# Side-chain changes in a minibinder directed at PhsB

A loop cysteine, set between a glycine and a glutamine, marked the site studied on PhsB, the thiosulfate reductase electron transfer subunit of Salmonella typhi. Around it lay small hydrophobic side chains on helices and several charged residues.

Target sequence: MNHLTNQYVMLHDEKRCIGCQACTVACKVLNDVPEGFSRVQVQIRAPEQASNALTHFQFVRVSCQHCENAPCVSVCPTGASYRDENGIVQVDKSRCIGCDYCVAACPFHVRYLNPQTGVADKCNFCADTRLAAGQSPACVSVCPTDALKFGRLDESEIQRWVGQKEVYRQQEARSGAVSLYRRKEVHQEGKA

The binder was a 63-residue miniprotein that met this site with two helices.

Starting sequence: PTPEEIQREIERLQEELWRRTKEANERGERGDISEKEVLEVLAELKILGKRIMELDELKEALN

Folding the sequences together gives this model.
Amino acid sequence: MNHLTNQYVMLHDEKRCIGCQACTVACKVLNDVPEGFSRVQVQIRAPEQASNALTHFQFVRVSCQHCENAPCVSVCPTGASYRDENGIVQVDKSRCIGCDYCVAACPFHVRYLNPQTGVADKCNFCADTRLAAGQSPACVSVCPTDALKFGRLDESEIQRWVGQKEVYRQQEARSGAVSLYRRKEVHQEGKA
Amino acid sequence: PTPEEIQREIERLQEELWRRTKEANERGERGDISEKEVLEVLAELKILGKRIMELDELKEALN
């Protein structure tokens, strides 16, 4: 139970995100994501109808949550999907047989079967490229409003997030999602 | 400037940032942009993002 020490986490500040998709573009180009697919989805939580909410839209950025109890790992017949010692859910492409079980099992729908390689693909925090070179993930480095932060869970800045009231984790399927989100609703909750 | 004028400038910059990001995405889909080039384009857009956040802070201070 000491996962708070060296585990990697992504922080998503919904208060700063403007939905521009720069993170998506960088991810696709740097990770050779094929046309029509994405490791990242930036979604609008508010209704689509025009309102003052167009200038106050809440954008939710969804990518792999690197779950502690990952369904994609549990269903993998070859062990190609696994959670490594840094808390990153990885896909060993040499063991992946393209069965699609992990794509179906992911409650966040952030895996796809890459038609060019025949194997599953998803966010891995750029572990084997940028992290290996001592750099931040591509999405973090390009975010124009600094809505994304990345680091070890035991870092003091990260720990200050963990205690905040408006900070949450995605709760789907009790998979143990790790990524942290800061909500853009504080004033709305205090008014009504 | 008034908070309303600041908000219009924020929106103008957001639209420019969205337009330029969309253009970079289209180049990426076509294979017409290198890793170095996409990082350079997106680094330029961080200047717009920083300006947007500065203007938002100014607007909040005036309200």

Each variant was made from the best design so far, called the reference, and compared with it. All structures and outcomes were computed, so every verdict reflected a prediction and none a laboratory measurement.

(1) The change p.Leu17Trp enlarged a residue in the binder's first helix that had rested against target Cys20 and Pro144. Predicted binding was much weaker. The variant could not be placed reliably on the target, possibly because an indole was too bulky for the space between these loops.

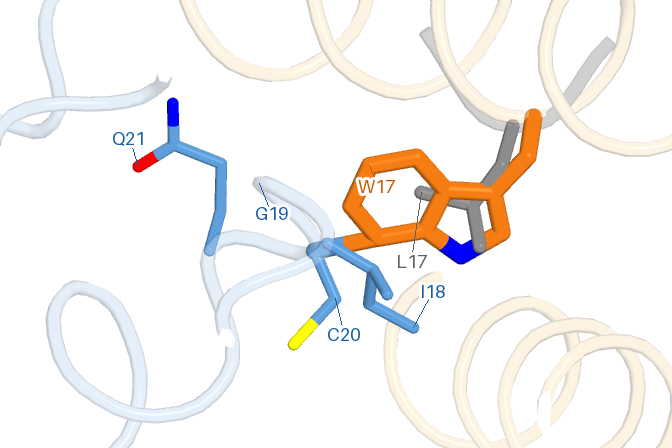
The p.Leu17Trp change near target Ile18, Gly19, Cys20 and Gln21 (blue), with the old binder laid onto the new pose, the old side chain gray and the new one orange. Here and below, any dashes link polar atoms that lie close in one sampled model; the description keeps to bonds found in a majority of the models.

(2) This variant combined p.Gly28Leu, p.Lys46Glu, p.Gly49Val and p.Met53Ser. Binder Gly28 had grazed target Val29, and Gly49 target Pro144 and Thr145. The lysine had hydrogen-bonded to the backbone of target Ser141 and touched Val142 and Pro144, while the methionine had lain against target Arg16 and Thr145. The combination came out far behind in the prediction, with no dependable pose. Charge reversal near target Asp146, crowding at the former glycines or lost methionine packing could each have contributed.

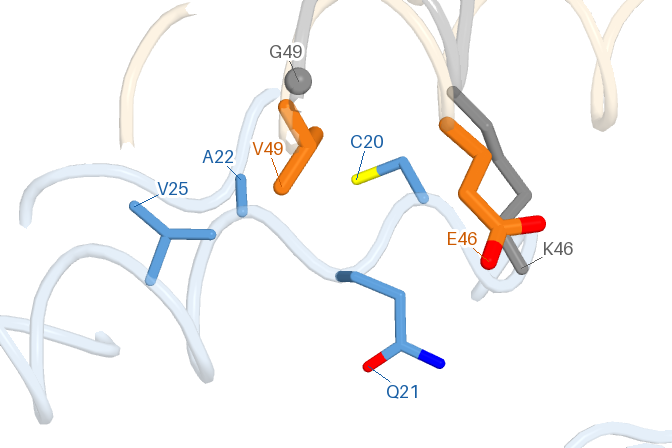
The p.Lys46Glu and p.Gly49Val changes with target Cys20, Gln21, Ala22 and Val25, the old binder overlaid on the new pose.

(3) In p.Thr21His, an imidazole replaced a first-helix threonine that had sat against target Gln21 and Ala22. Predicted binding was greatly reduced. No trustworthy arrangement of the complex emerged, suggesting that the helix passed too close to the target here to admit a ring.

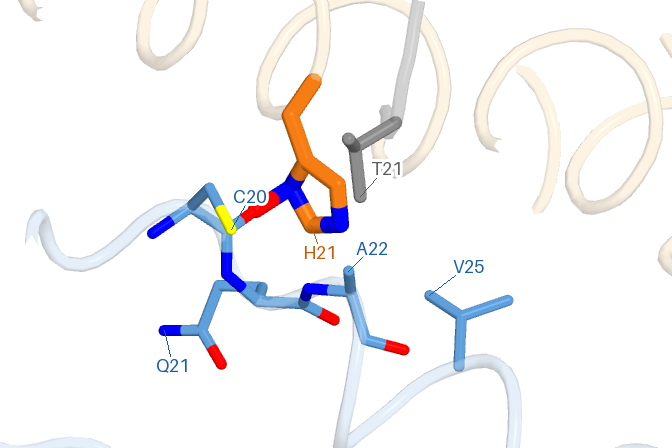
The p.Thr21His change with target Cys20, Gln21, Ala22 and Val25.

(4) The changes p.Glu11Leu, p.Thr21Val, p.Leu42His and p.Met53Asp were made together. On the target, the glutamate had touched Thr55, the threonine Gln21 and Ala22, the leucine Ala22, Ala26 and Val142, and the methionine Arg16 and Thr145. Predicted binding was essentially unchanged, and the starting design remained the reference. In a shifted pose, binder Leu11 had no steady partner, Val21 met target Cys20 and Ala22, His42 kept only target Val142, and Asp53 formed a salt bridge with target Arg16. Binder Asn25 gained a hydrogen bond to the target backbone as Trp18 lost its own, so gains and losses may have cancelled.

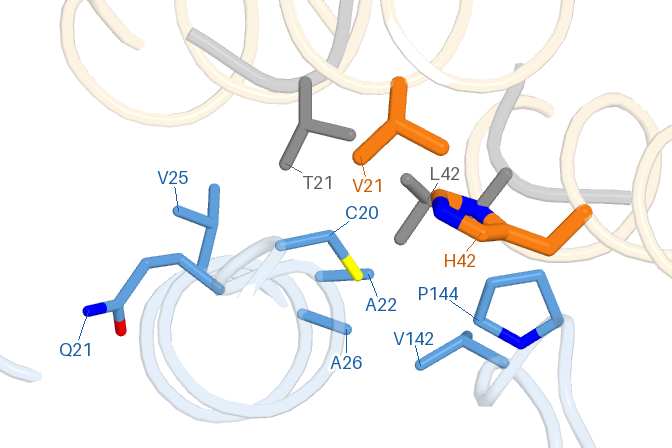
The p.Thr21Val and p.Leu42His changes with target Cys20, Gln21, Ala22, Ala26 and Val142.

(5) With p.Thr21Lys, a long, charged side chain replaced the threonine beside target Gln21 and Ala22. This variant was expected to be a far weaker binder, and its placement was uncertain. Together with the histidine and valine results, this suggested that binder position 21 needed a compact side chain more than a hydroxyl.

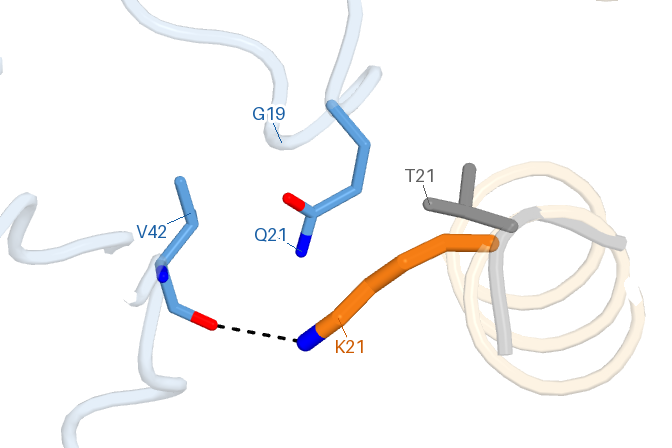
The p.Thr21Lys change with target Gly19, Gln21 and Val42, the old binder overlaid on the new pose.

(6) The change p.Leu42Phe altered the second-helix leucine facing target Ala22, Ala26 and Val142. Predicted binding was improved, and the variant became the reference. The ring contacted target Ala22, Val25 and Val142, probably covering this patch of short hydrophobic side chains more fully than leucine had.

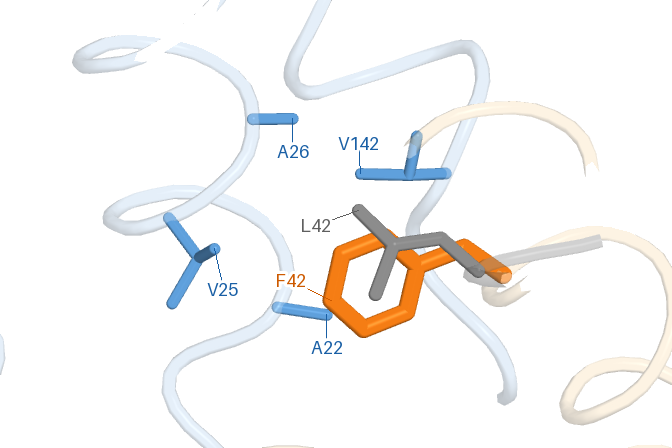
The p.Leu42Phe change with target Ala22, Val25, Ala26 and Val142.

(7) One helical turn away, p.Val38Leu lengthened a residue that had touched target Val29. The variant came out about level in the prediction and was set aside. Leucine reached target Ala26 as well as Val29, but the added packing apparently counted for little.

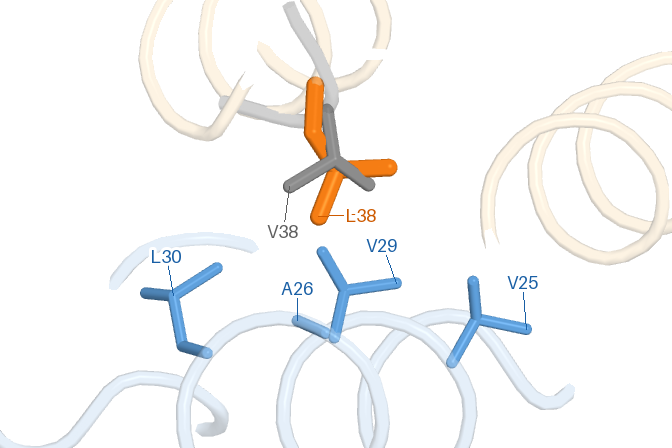
The p.Val38Leu change with target Val25, Ala26, Val29 and Leu30.

(8) Here p.Val38Leu was joined by p.Leu17Val, p.Glu35Lys and p.Asp56Lys. In the reference, binder Val38 had touched target Val29, Leu17 target Ile18, Cys20 and Pro144, Glu35 target Leu30, and Asp56 target Leu54. Predicted binding was stronger, and all four changes were carried forward. Binder Lys35 lay across target Val29 and Leu30 and formed a salt bridge with Asp32. The smaller Val17 kept target Ile18 and Cys20, Leu38 again added target Ala26, and Lys56 only brushed target Ile18. Binder Lys46 moved its hydrogen bond to the backbone of target Cys143 and paired with Asp146. Better charge matching was a plausible reason, although no single change could be credited.

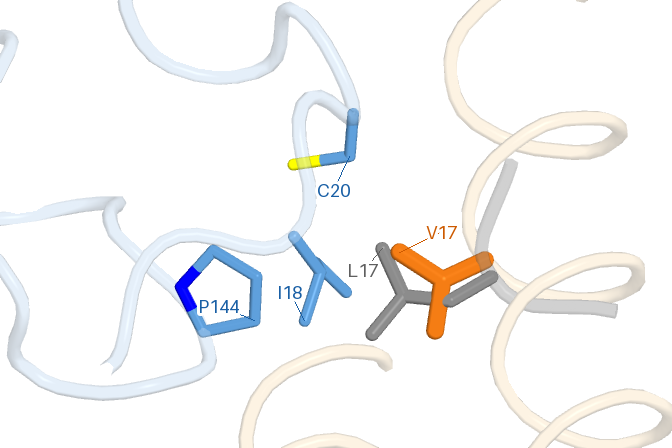
The p.Leu17Val change with target Ile18, Cys20 and Pro144.

(9) This variant carried p.Trp18Met, p.Asn25Leu, p.Lys46Thr and p.Met53Leu. On the target, the tryptophan had hydrogen-bonded to the Ile18 backbone and touched Cys20, the asparagine had met Val25, the lysine had engaged Val142, Cys143 and Asp146, and the methionine had met Arg16 and Thr145. The variant fell far behind in the prediction, and no reliable pose was obtained. Threonine lacked the reach and charge of lysine, which offered one explanation, but the other changes may also have mattered.

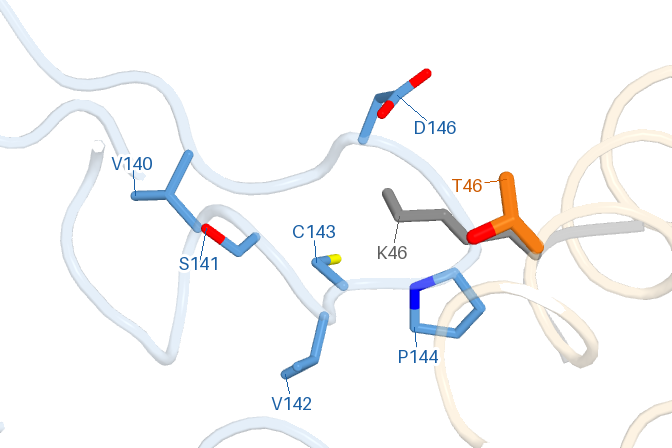
The p.Lys46Thr change with target Ser141, Val142, Cys143, Pro144 and Asp146.

(10) The change p.Glu15Met replaced a first-helix glutamate that had no persistent target contact. Predicted binding stayed about the same, and the reference was kept. Methionine found no steady partner either, presumably because the position lay at the margin of the interface.

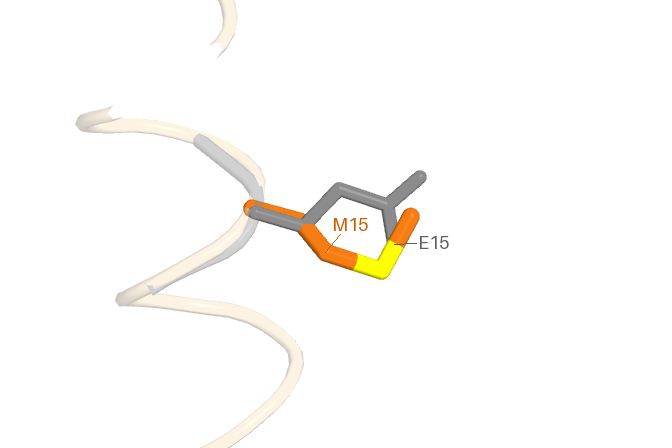
The p.Glu15Met change, with no target residue near enough to be drawn.

(11) With p.Phe42Tyr, a hydroxyl was added to the ring covering target Ala22, Val25, Ala26 and Val142. Predicted binding was sharply reduced, so phenylalanine stayed. Tyrosine lost contact with target Val25, and the first helix gave up contacts with target Ile18, Cys20 and Gln21 while gaining hydrogen bonds to Thr55. Because the smaller, polar histidine had been tolerated amid other changes, the likely difficulty was fitting a longer, hydroxyl-tipped ring into this nonpolar patch.

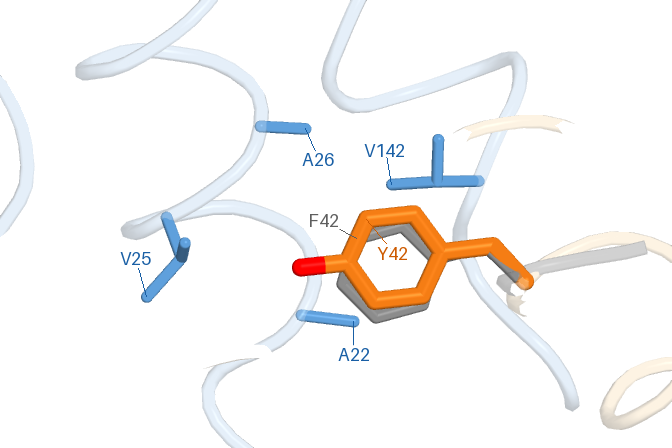
The p.Phe42Tyr change with target Ala22, Val25, Ala26 and Val142.

(12) In p.Gln14Ile, a branched hydrocarbon replaced a first-helix glutamine lying against target Ile18. The variant came out slightly ahead in the prediction and became the reference. Isoleucine touched both Ile18 and Leu54 of the target, and binder Gln7 gained a hydrogen bond to target Thr55. A nonpolar side chain probably suited its two hydrophobic neighbours a little better than an amide.

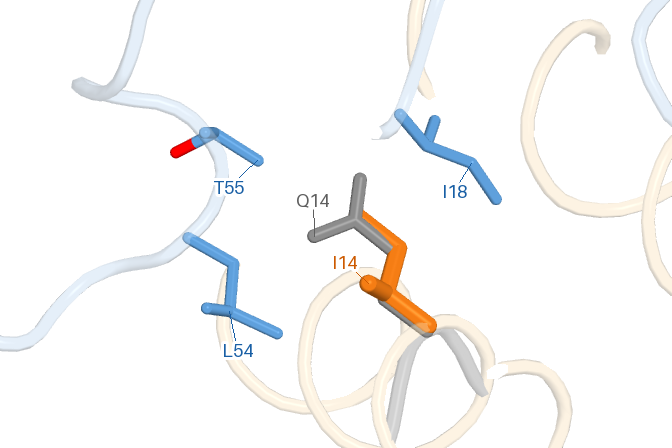
The p.Gln14Ile change with target Ile18, Leu54 and Thr55.

(13) The change p.Glu29Thr removed a first-helix carboxylate that had formed a salt bridge with target Lys28 while lying against the like-charged target Glu35. Predicted binding was little altered, and the change was not retained. Threonine only skimmed target Glu35, so an attraction and a repulsion may have been lost together.

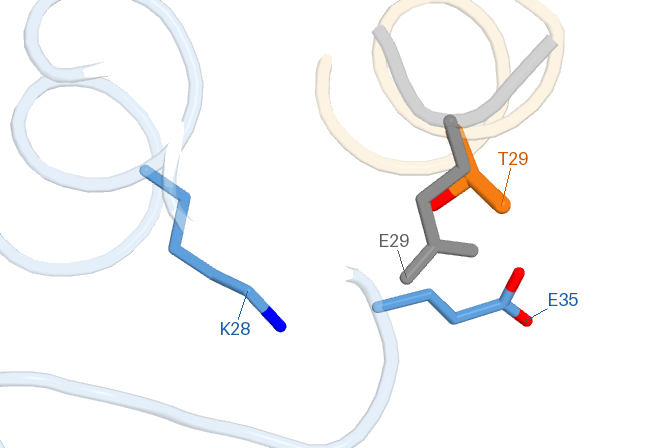
The p.Glu29Thr change with target Lys28 and Glu35.

(14) With p.Trp18Gln, an amide replaced the indole that had hydrogen-bonded to the backbone of target Ile18 and contacted Gly19, Cys20, Leu54 and Phe59. The variant was expected to bind about as well as the reference, which was kept. Glutamine touched only target Cys20, while binder Lys46 added contacts with target Ser141 and Pro144, and binder Lys56 with target Thr55. These contacts did not clearly explain why losing the indole cost so little.

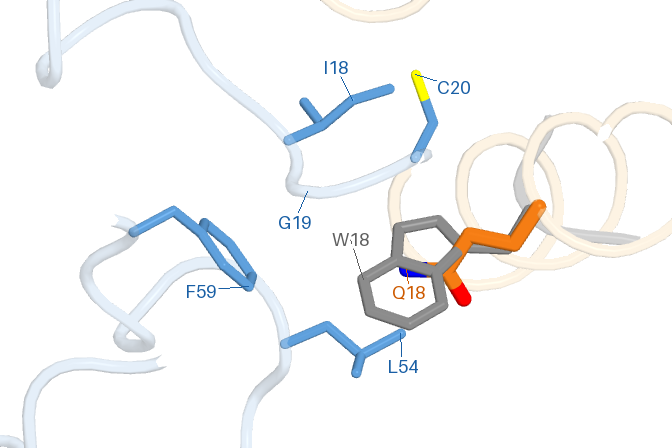
The p.Trp18Gln change with target Ile18, Gly19, Cys20, Leu54 and Phe59.

The best design overall was variant 12, whose predicted binding was far stronger than that of the starting design. It carried p.Gln14Ile, p.Leu17Val, p.Glu35Lys, p.Val38Leu, p.Leu42Phe and p.Asp56Lys, and its interface was modelled with confidence.

Final sequence: PTPEEIQREIERLIEEVWRRTKEANERGERGDISKKELLEVFAELKILGKRIMELKELKEALN

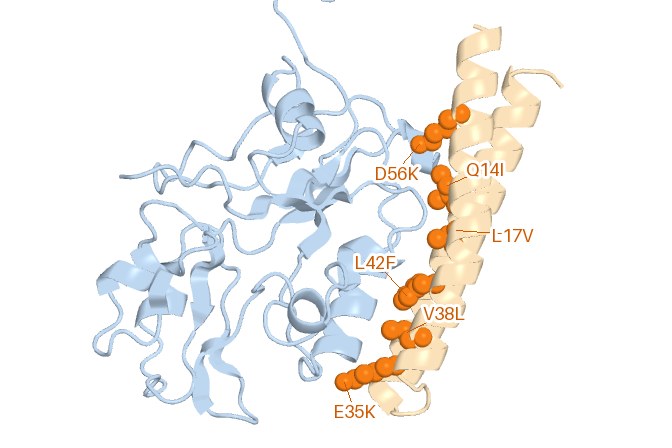
The whole final complex, with the target pale blue, the binder pale orange and the side chains that differ from the start as orange spheres.

Against this target, the predictions favored a closely fitted hydrophobic centre. Binder Phe42 covered the target's alanine and valine patch, compact residues at binder positions 17 and 21 lay along the target segment around Cys20, and binder Ile14 added a slight benefit beside target Ile18 and Leu54. Around this centre they favored lysines at binder positions 35 and 46, facing target Asp32 and Asp146, although neither was tested alone. Binder positions 15, 18, 29 and 38 tolerated the single changes tried. The predictions argued against tryptophan at position 17, histidine or lysine at 21, tyrosine at 42, and both combinations that removed binder Lys46.